Nanobody variants against an HxlR-type helix-turn-helix protein

Target, an HTH hxlR-type domain-containing protein from the Bacteroidota/Chlorobiota group: MFVCSPETCPVTYTTSIIGGRWKPIIIYLISEGICRFGDMQRSMPLITKTMLTQELRDLERNGIIHRQVFAEIPPRVEYSLTDWGKKTLPVLQAMAVWGNEFRAKQ

Starting binder, a nanobody (VHH) of 117 residues: EVQLVESGGGLVQPGGSLRLSCVGSGRDISDLRMGWYRQAPGQEPEFLARILPSGFTKYADSVKGRFTISRDLAKSTVYLQMDYLKPEDTAVYYCNAQEWFSPPLAWGQGTQVTVSS

Folding the sequences together gives this model.
């Protein structure tokens, strides 16, 4: 018997991976080529270093972003969207369209 | 709703410079992604440059080093400085405004740039 719960709902599962206050913004920034920690932090001045670190770690653990270390001195670290990360963009776009329309009517 | 008007196009010799302006009205452009595109007859539109609300810029490889996007928020204006112009830069130039993931809110009407000796 199918029981409705957060663990079985695809929408709730999706929001657990890419939802929240910061993850959509981080995905957007990376999609626009803002791919270094410091540049992301400058684009989101209200986020703390600790929070950005945790958000990036979560997205990487779930296979949404890839962290690459370039062999330079000092090392350069960049983030990019995985193939599955790129597939989140249409989802977030649909959410943005709905959100803009709803906000305009309030 | 935002409305955009481009200006500054014209005829220029190869190697010359032009500065295009895109004036926004109806809404504060400070929190919008602003972009420049061009389209020559019979061609697909080409992305040139964009500036994010944070000030970060991005350029197409074809114009990197020659074109510079900037903005003056007090004047509600986005600029495209075009240096070392070539005949292949001849096109109608458009600006647009966009939020986050959404489709563009508005496009300007376009301004013609012609590079010819």
């Amino acid at each position: 018997m199918f029981v409705c719960s957060p663990e079985t709902c695809p929408v709730t599962y999706t929001t657990s991976i890419i939802g929240g206050r910061w993850k959509p913004i981080i995905i957007y920034l990376i999609s626009e080529g803002i791919c270094r920690f410091g540049d992301m932090q400058r684009s989101m001045p209200l986020i703390t270093k600790t929070m950005l670190t945790q958000e990036l770690r979560d997205l990487e653990r779930n296979g949404i972003i890839h962290r690459q270390v370039f062999a330079e001195i000092p090392p350069r670290v960049e983030y990019s969207l995985t193939d599955w990360g790129k597939k989140t963009l249409p989802v977030l776009q649909a959410m943005a369209v709905w959100g803009n329309e709803f906000r305009a009517k309030q | 709703e935002v409305q955009l008007v481009e200006s500054g196009g014209g005829l220029v010799q190869p190697g010359g410079s032009l500065r295009l302006s895109c004036v926004g009205s109806g809404r504060d452009i400070s929190d919008l992604r602003m972009g420049w595109y061009r389209q020559a007859p019979g061609q697909e539109p080409e992305f040139l440059a964009r500036i994010l609300p944070s000030g970060f810029t991005k350029y197409a490889d074809s114009v990197k080093g020659r074109f510079t996007i900037s903005r003056d928020l007090a004047k509600s204006t986005v600029y495209l400085q075009m240096d070392y112009l070539k005949p292949e830069d001849t096109a109608v130039y458009y600006c647009n405004a966009q939020e986050w993931f959404s489709p563009p809110l508005a496009w300007g009407q376009g301004t013609q740039v012609t590079v010819s000796s």

The site was mostly helical, with target Ile34 contributed by a loop. In the starting complex, binder Arg33 (CDR1) and Arg50 (CDR2) formed salt bridges with target Glu32, while Leu52, Ser54 and Phe56 of CDR2 covered target Glu32, Ile34, Asp39 and Ser43. In CDR3, binder Trp100 and Phe101 lay against target Ile25, Tyr28, Leu89, Leu92 and Gln93, and binder Glu99 and Ser102 hydrogen-bonded to target Asn100.

All structures and effects on binding described here came from computational prediction, not from bench measurements. Residues are numbered sequentially along each chain, without an antibody numbering scheme. Each variant was made by swapping binder residues in the incumbent, the best design up to that point, and was compared with it.

Variant 1. Predicted binding to the target after E99L was about unchanged. Binder Glu99 in CDR3 had hydrogen-bonded to target Asn100, whereas leucine, with no polar group on its side chain, only grazed that residue. The bond was apparently worth little, as is common where water can serve equally well as a partner. The starting design remained the incumbent.

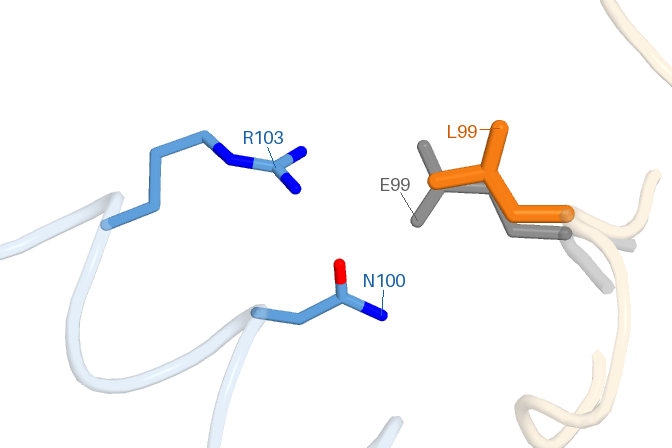
E99L beside target Asn100 and Arg103, with the old side chain in gray, the new one in orange and the target's residues in blue. The close-ups each come from a single predicted structure, whose polar contacts are dashed; the description keeps to bonds found in a majority of the models.

Variant 2. F56Y seemed to hurt predicted binding. Binder Phe56 in CDR2 had rested against target Ile34 and Asp39, and with tyrosine there the binder could not be placed reliably. The only chemical difference was a hydroxyl, which may have lacked room or a partner, though there was no dependable structure to show this. The swap was dropped.

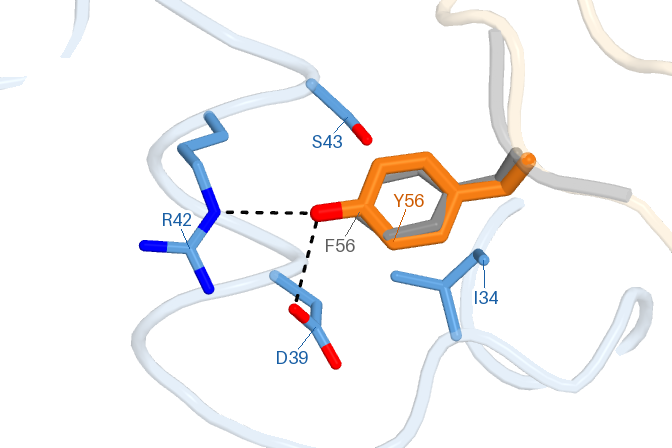
F56Y with target Ile34, Asp39, Arg42 and Ser43.

Variant 3. With P103S, the binder was predicted to hold the target less firmly. Binder Pro103 in CDR3 had made only glancing contact with target Gln93 and Val97, yet the serine variant had no trustworthy binding mode. Proline restricts the backbone, so its value may have lain in shaping the loop more than in touching the target. Pro103 stayed.

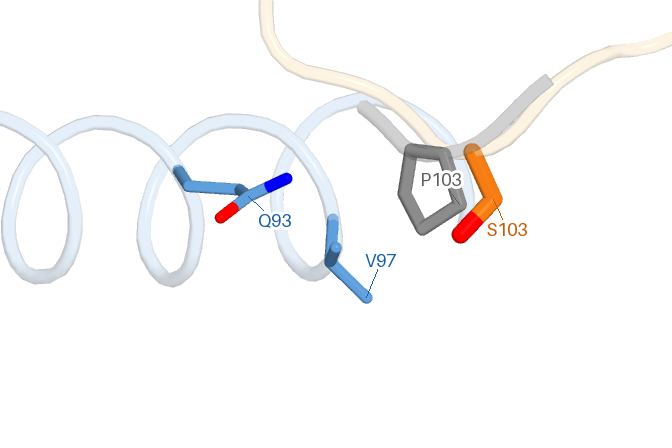
P103S near target Gln93 and Val97.

Variant 4. L52M probably made no difference to modelled binding. Binder Leu52 in CDR2 had sat against target Glu32 and Ile34. The longer methionine kept both contacts and also reached target Tyr28, without evident benefit. A flexible hydrophobic chain seemed an acceptable substitute here, but the incumbent kept its leucine.

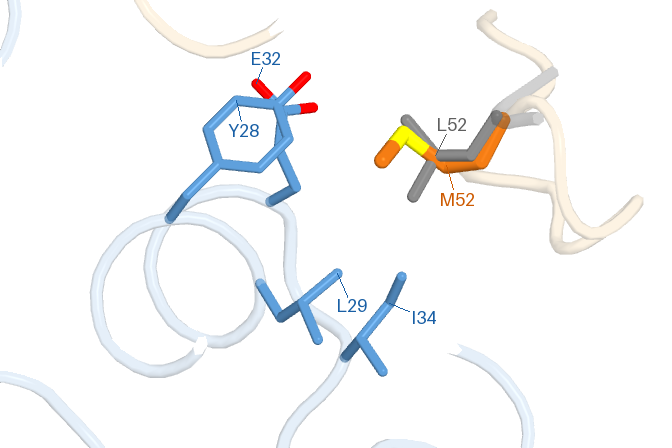
L52M among target Tyr28, Leu29, Glu32 and Ile34.

Variant 5. After R33K/S54A/E99L, predicted binding improved. Binder Lys33 preserved the salt bridge that arginine had made with target Glu32 and also lay snugly against that residue. Binder Ala54 stayed in contact with target Ser43 but lacked serine's hydrogen bond, and binder Leu99 again traded the bond to target Asn100 for a light touch. E99L had been neutral alone, which suggested that the other swaps or the combination were responsible, but neither was tried separately. All three were carried forward in the new incumbent.

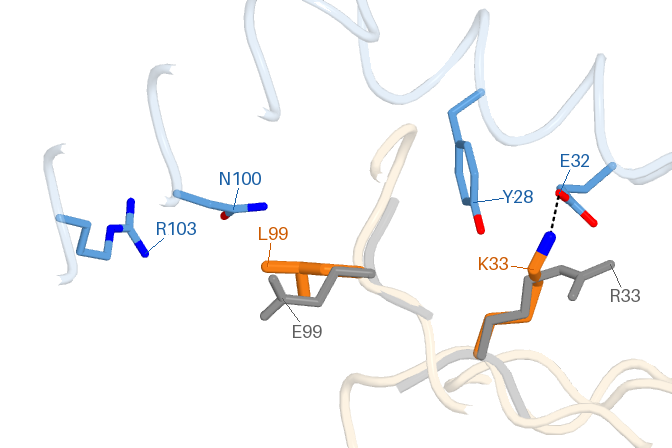
R33K and E99L with target Tyr28, Glu32, Asn100 and Arg103.

Variant 6. K33R/F56I/P103A appeared to hurt predicted binding severely. In the incumbent, binder Lys33 had paired with target Glu32, binder Phe56 had covered target Ile34 and Asp39, and binder Pro103 had leaned on target Val97. The variant gave no reliable complex in which to follow these contacts. Arginine at 33 had been workable at the start, and positions 56 and 103 had each proved sensitive, so the lost aromatic ring and proline were the likelier causes, although the blame could not be divided. None of the swaps was kept.

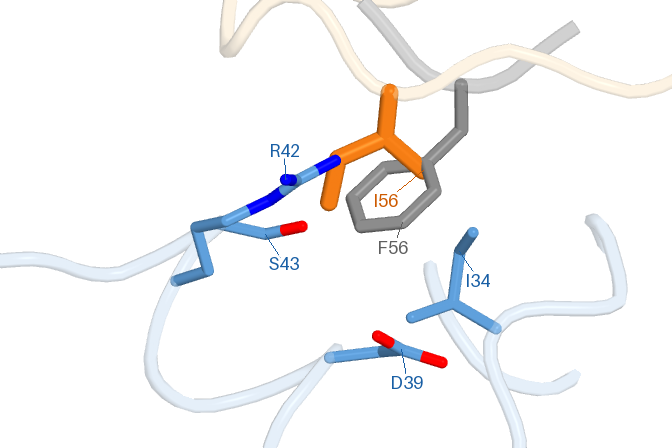
F56I with target Ile34, Asp39, Arg42 and Ser43.

Variant 7. With S102I, the binder was expected to grip the target more firmly. Binder Ser102 in CDR3 had offered a hydrogen bond to target Asn100. Isoleucine gave that up and settled against target Ala96, Val97 and Asn100. Alanine and valine present a nonpolar patch on the helix, and covering it with a branched hydrocarbon was plausibly worth more than the polar bond. This variant became the incumbent.

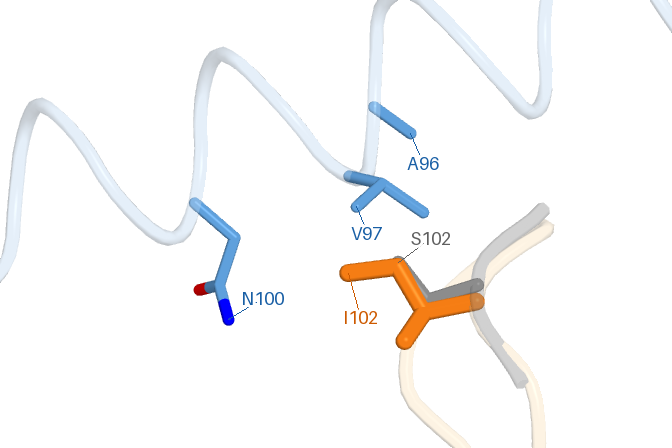
S102I against target Ala96, Val97 and Asn100.

Variant 8. F101V probably impaired binding, according to the prediction. Binder Phe101 in CDR3 had reached target Tyr28, Leu89, Leu92 and Gln93, with a backbone hydrogen bond to Gln93. Valine retained that bond and the contacts with Tyr28 and Gln93 but fell short of both leucines. Being hydrophobic was apparently not enough, and the side chain also needed the size to fill this pocket. Phe101 was retained.

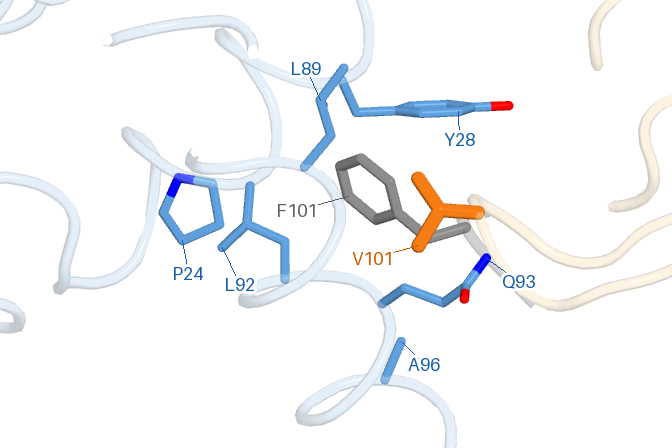
F101V among target Pro24, Tyr28, Leu89, Leu92, Gln93 and Ala96.

Variant 9. Modelled binding after P103T was reduced. Binder Pro103 had brushed target Gln93 and Val97, while threonine brushed only Gln93. Elsewhere, binder Phe56 picked up a contact with target Arg42. Such small shifts did not explain the result well, but as with serine it was consistent with a loop that benefited from proline's rigidity. The incumbent stood.

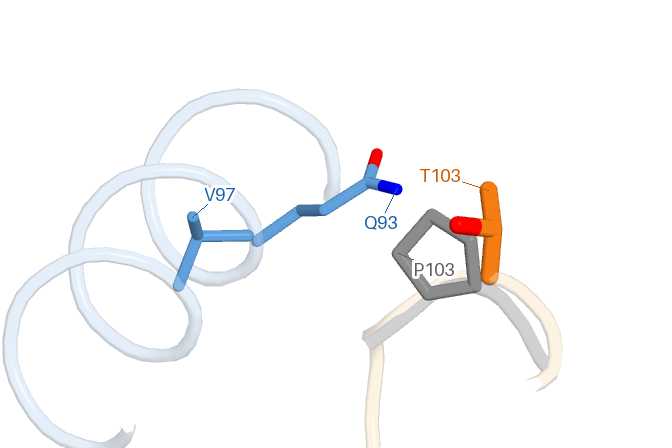
P103T near target Gln93 and Val97.

Variant 10. R50P seemed to do heavy damage to predicted binding. Binder Arg50 in CDR2 had held target Glu32 through both a salt bridge and a hydrogen bond to its backbone. Proline made no consistent contact with the target. Losing this charged anchor was the most direct explanation, though proline may also have distorted the binder strand it sat in. The swap was discarded.

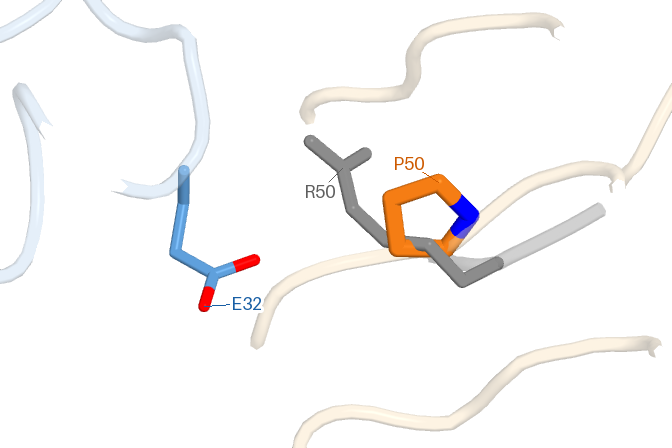
R50P opposite target Glu32.

Variant 11. With L52F, the binder held the target far less firmly in the prediction. Phenylalanine touched target Glu32 and Ile34, as leucine had, but the polar contacts around it changed. Binder Arg50 lost its hydrogen bond to the backbone of target Glu32, binder Lys58 gained one there, and binder Lys33 gained one to target Tyr28. Since flexible methionine had been tolerated, the rigid ring may have crowded this corner and unseated Arg50, with the new bonds failing to compensate. Leu52 stayed.

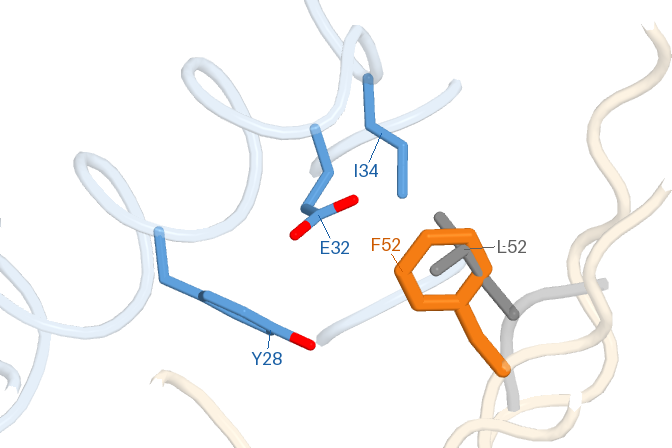
L52F with target Tyr28, Glu32 and Ile34.

Variant 12. F101D was predicted to impair binding greatly. Aspartate kept the backbone hydrogen bond to target Gln93 but lost the ring's packing against target Tyr28, Leu89, Leu92 and Gln93. It also put a negative charge close to target Glu32, and binder Lys33 no longer nestled against that glutamate. An emptied pocket together with charge repulsion would account for a larger loss than valine had caused. The incumbent was unchanged.

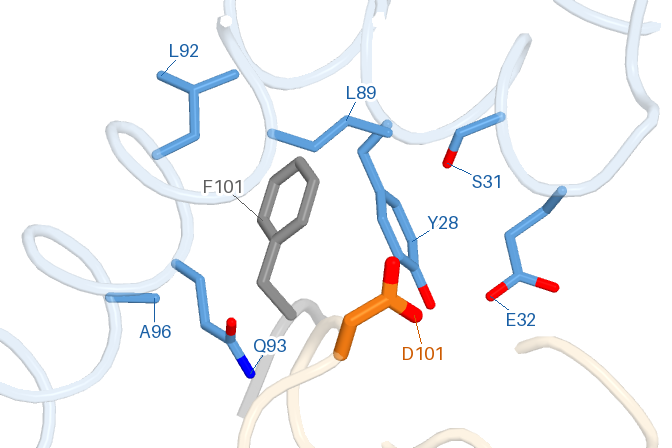
F101D among target Tyr28, Ser31, Glu32, Leu89, Leu92, Gln93 and Ala96.

Variant 13. After A54W/L99E/I102W, computed binding was sharply reduced. Binder Ala54 had sat against target Ser43, binder Leu99 had skimmed target Asn100 and Arg103, and binder Ile102 had covered target Ala96, Val97 and Asn100. No credible bound arrangement emerged for the variant. Glutamate and leucine had been interchangeable at 99 earlier, so one or both tryptophans may have been too bulky, but neither was tried alone. All three swaps were dropped.

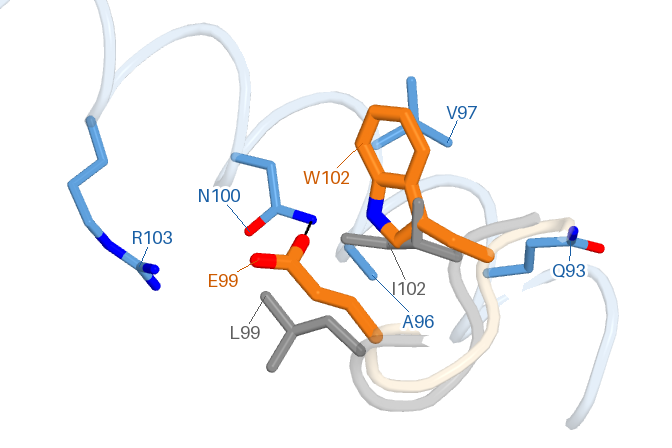
I102W and L99E with target Gln93, Ala96, Val97, Asn100 and Arg103.

Variant 14. P103R appeared to hurt modelled binding. Despite its length, arginine found no new partner, keeping only proline's faint contact with target Gln93 and losing the one with Val97. Serine, threonine and arginine had now all fared worse here, which pointed more to the loss of proline than to any one replacement. Pro103 was again kept.

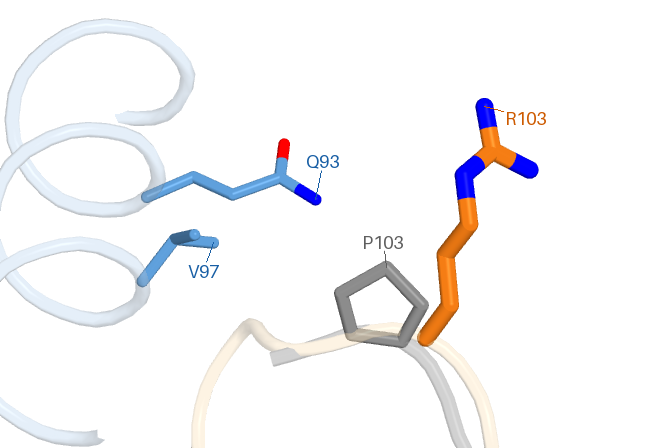
P103R near target Gln93 and Val97.

Variant 15. With F56K, the binder was predicted to hold the target much less firmly. Lysine might have been expected to pair with target Asp39, but it replaced the ring that had covered that residue and target Ile34, and the binder's placement became uncertain. Together with the tyrosine result, this suggested a preference for a flat, wholly nonpolar side chain. Nearby target Arg42 may also have disfavored a positive charge. Phe56 stayed.

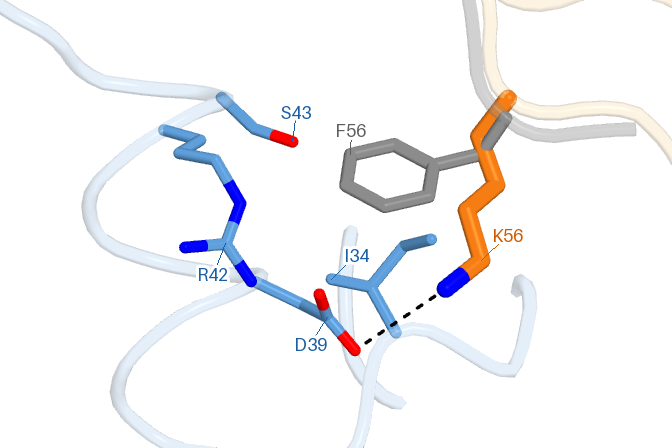
F56K with target Ile34, Asp39, Arg42 and Ser43.

Variant 16. W100P probably improved binding, as modelled. Binder Trp100 in CDR3 had lain against target Ile25 and Tyr28, and the much smaller proline kept only Tyr28. Next to it, binder Phe101 gained contact with target Pro24 and lost target Leu89. The contacts alone did not explain the gain, but proline may have stiffened the loop or let Phe101 seat differently. The swap was carried forward.

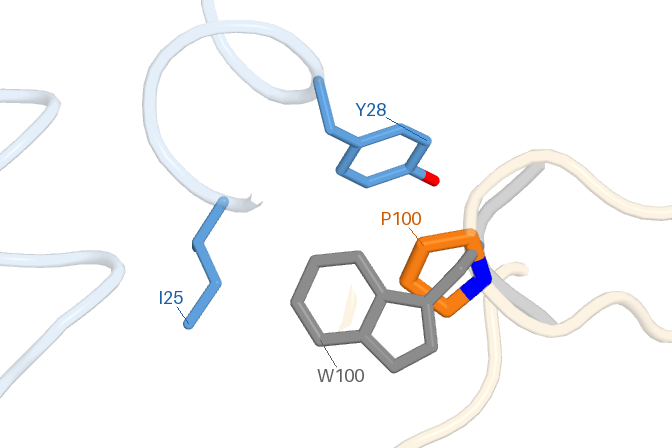
W100P beside target Ile25 and Tyr28.

Variant 16 was the best design overall and differed from the start by R33K/S54A/E99L/W100P/S102I. Its predicted binding was far better than that of the starting design, and its interface was modelled with confidence.

Final binder: EVQLVESGGGLVQPGGSLRLSCVGSGRDISDLKMGWYRQAPGQEPEFLARILPAGFTKYADSVKGRFTISRDLAKSTVYLQMDYLKPEDTAVYYCNAQLPFIPPLAWGQGTQVTVSS

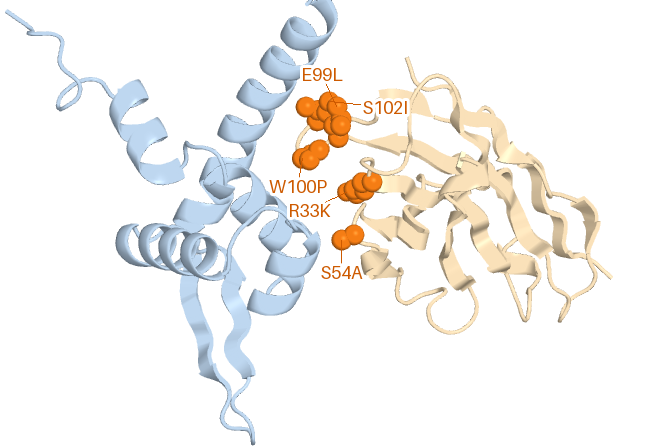
The whole final complex, with the target in pale blue, the binder in pale orange and the side chains that differ from the start as orange spheres.

Taken together, the predictions favored a binder that met target Glu32 with positive charge and covered the surrounding surface with well-fitted nonpolar side chains. Binder Arg50 and Lys33 supplied the charge. The rest of the CDR2 contact called for leucine or methionine at 52 and phenylalanine at 56, both against target Ile34, with a small residue at 54 facing target Ser43. In CDR3, the favored arrangement was Pro100 against target Tyr28, the large ring of Phe101 among target Pro24, Tyr28, Leu92 and Gln93, Ile102 over target Ala96 and Val97, and Pro103 as a likely support for the loop. Side-chain hydrogen bonds to target Ser43 and Asn100 appeared dispensable.

The predictions argued against proline in place of binder Arg50, an aromatic ring at 52, a hydroxyl or positive charge at 56, a smaller or especially an acidic residue at 101, and replacement of Pro103. Tryptophan at 54 or 102 was also suspect, though only on the evidence of a combined variant.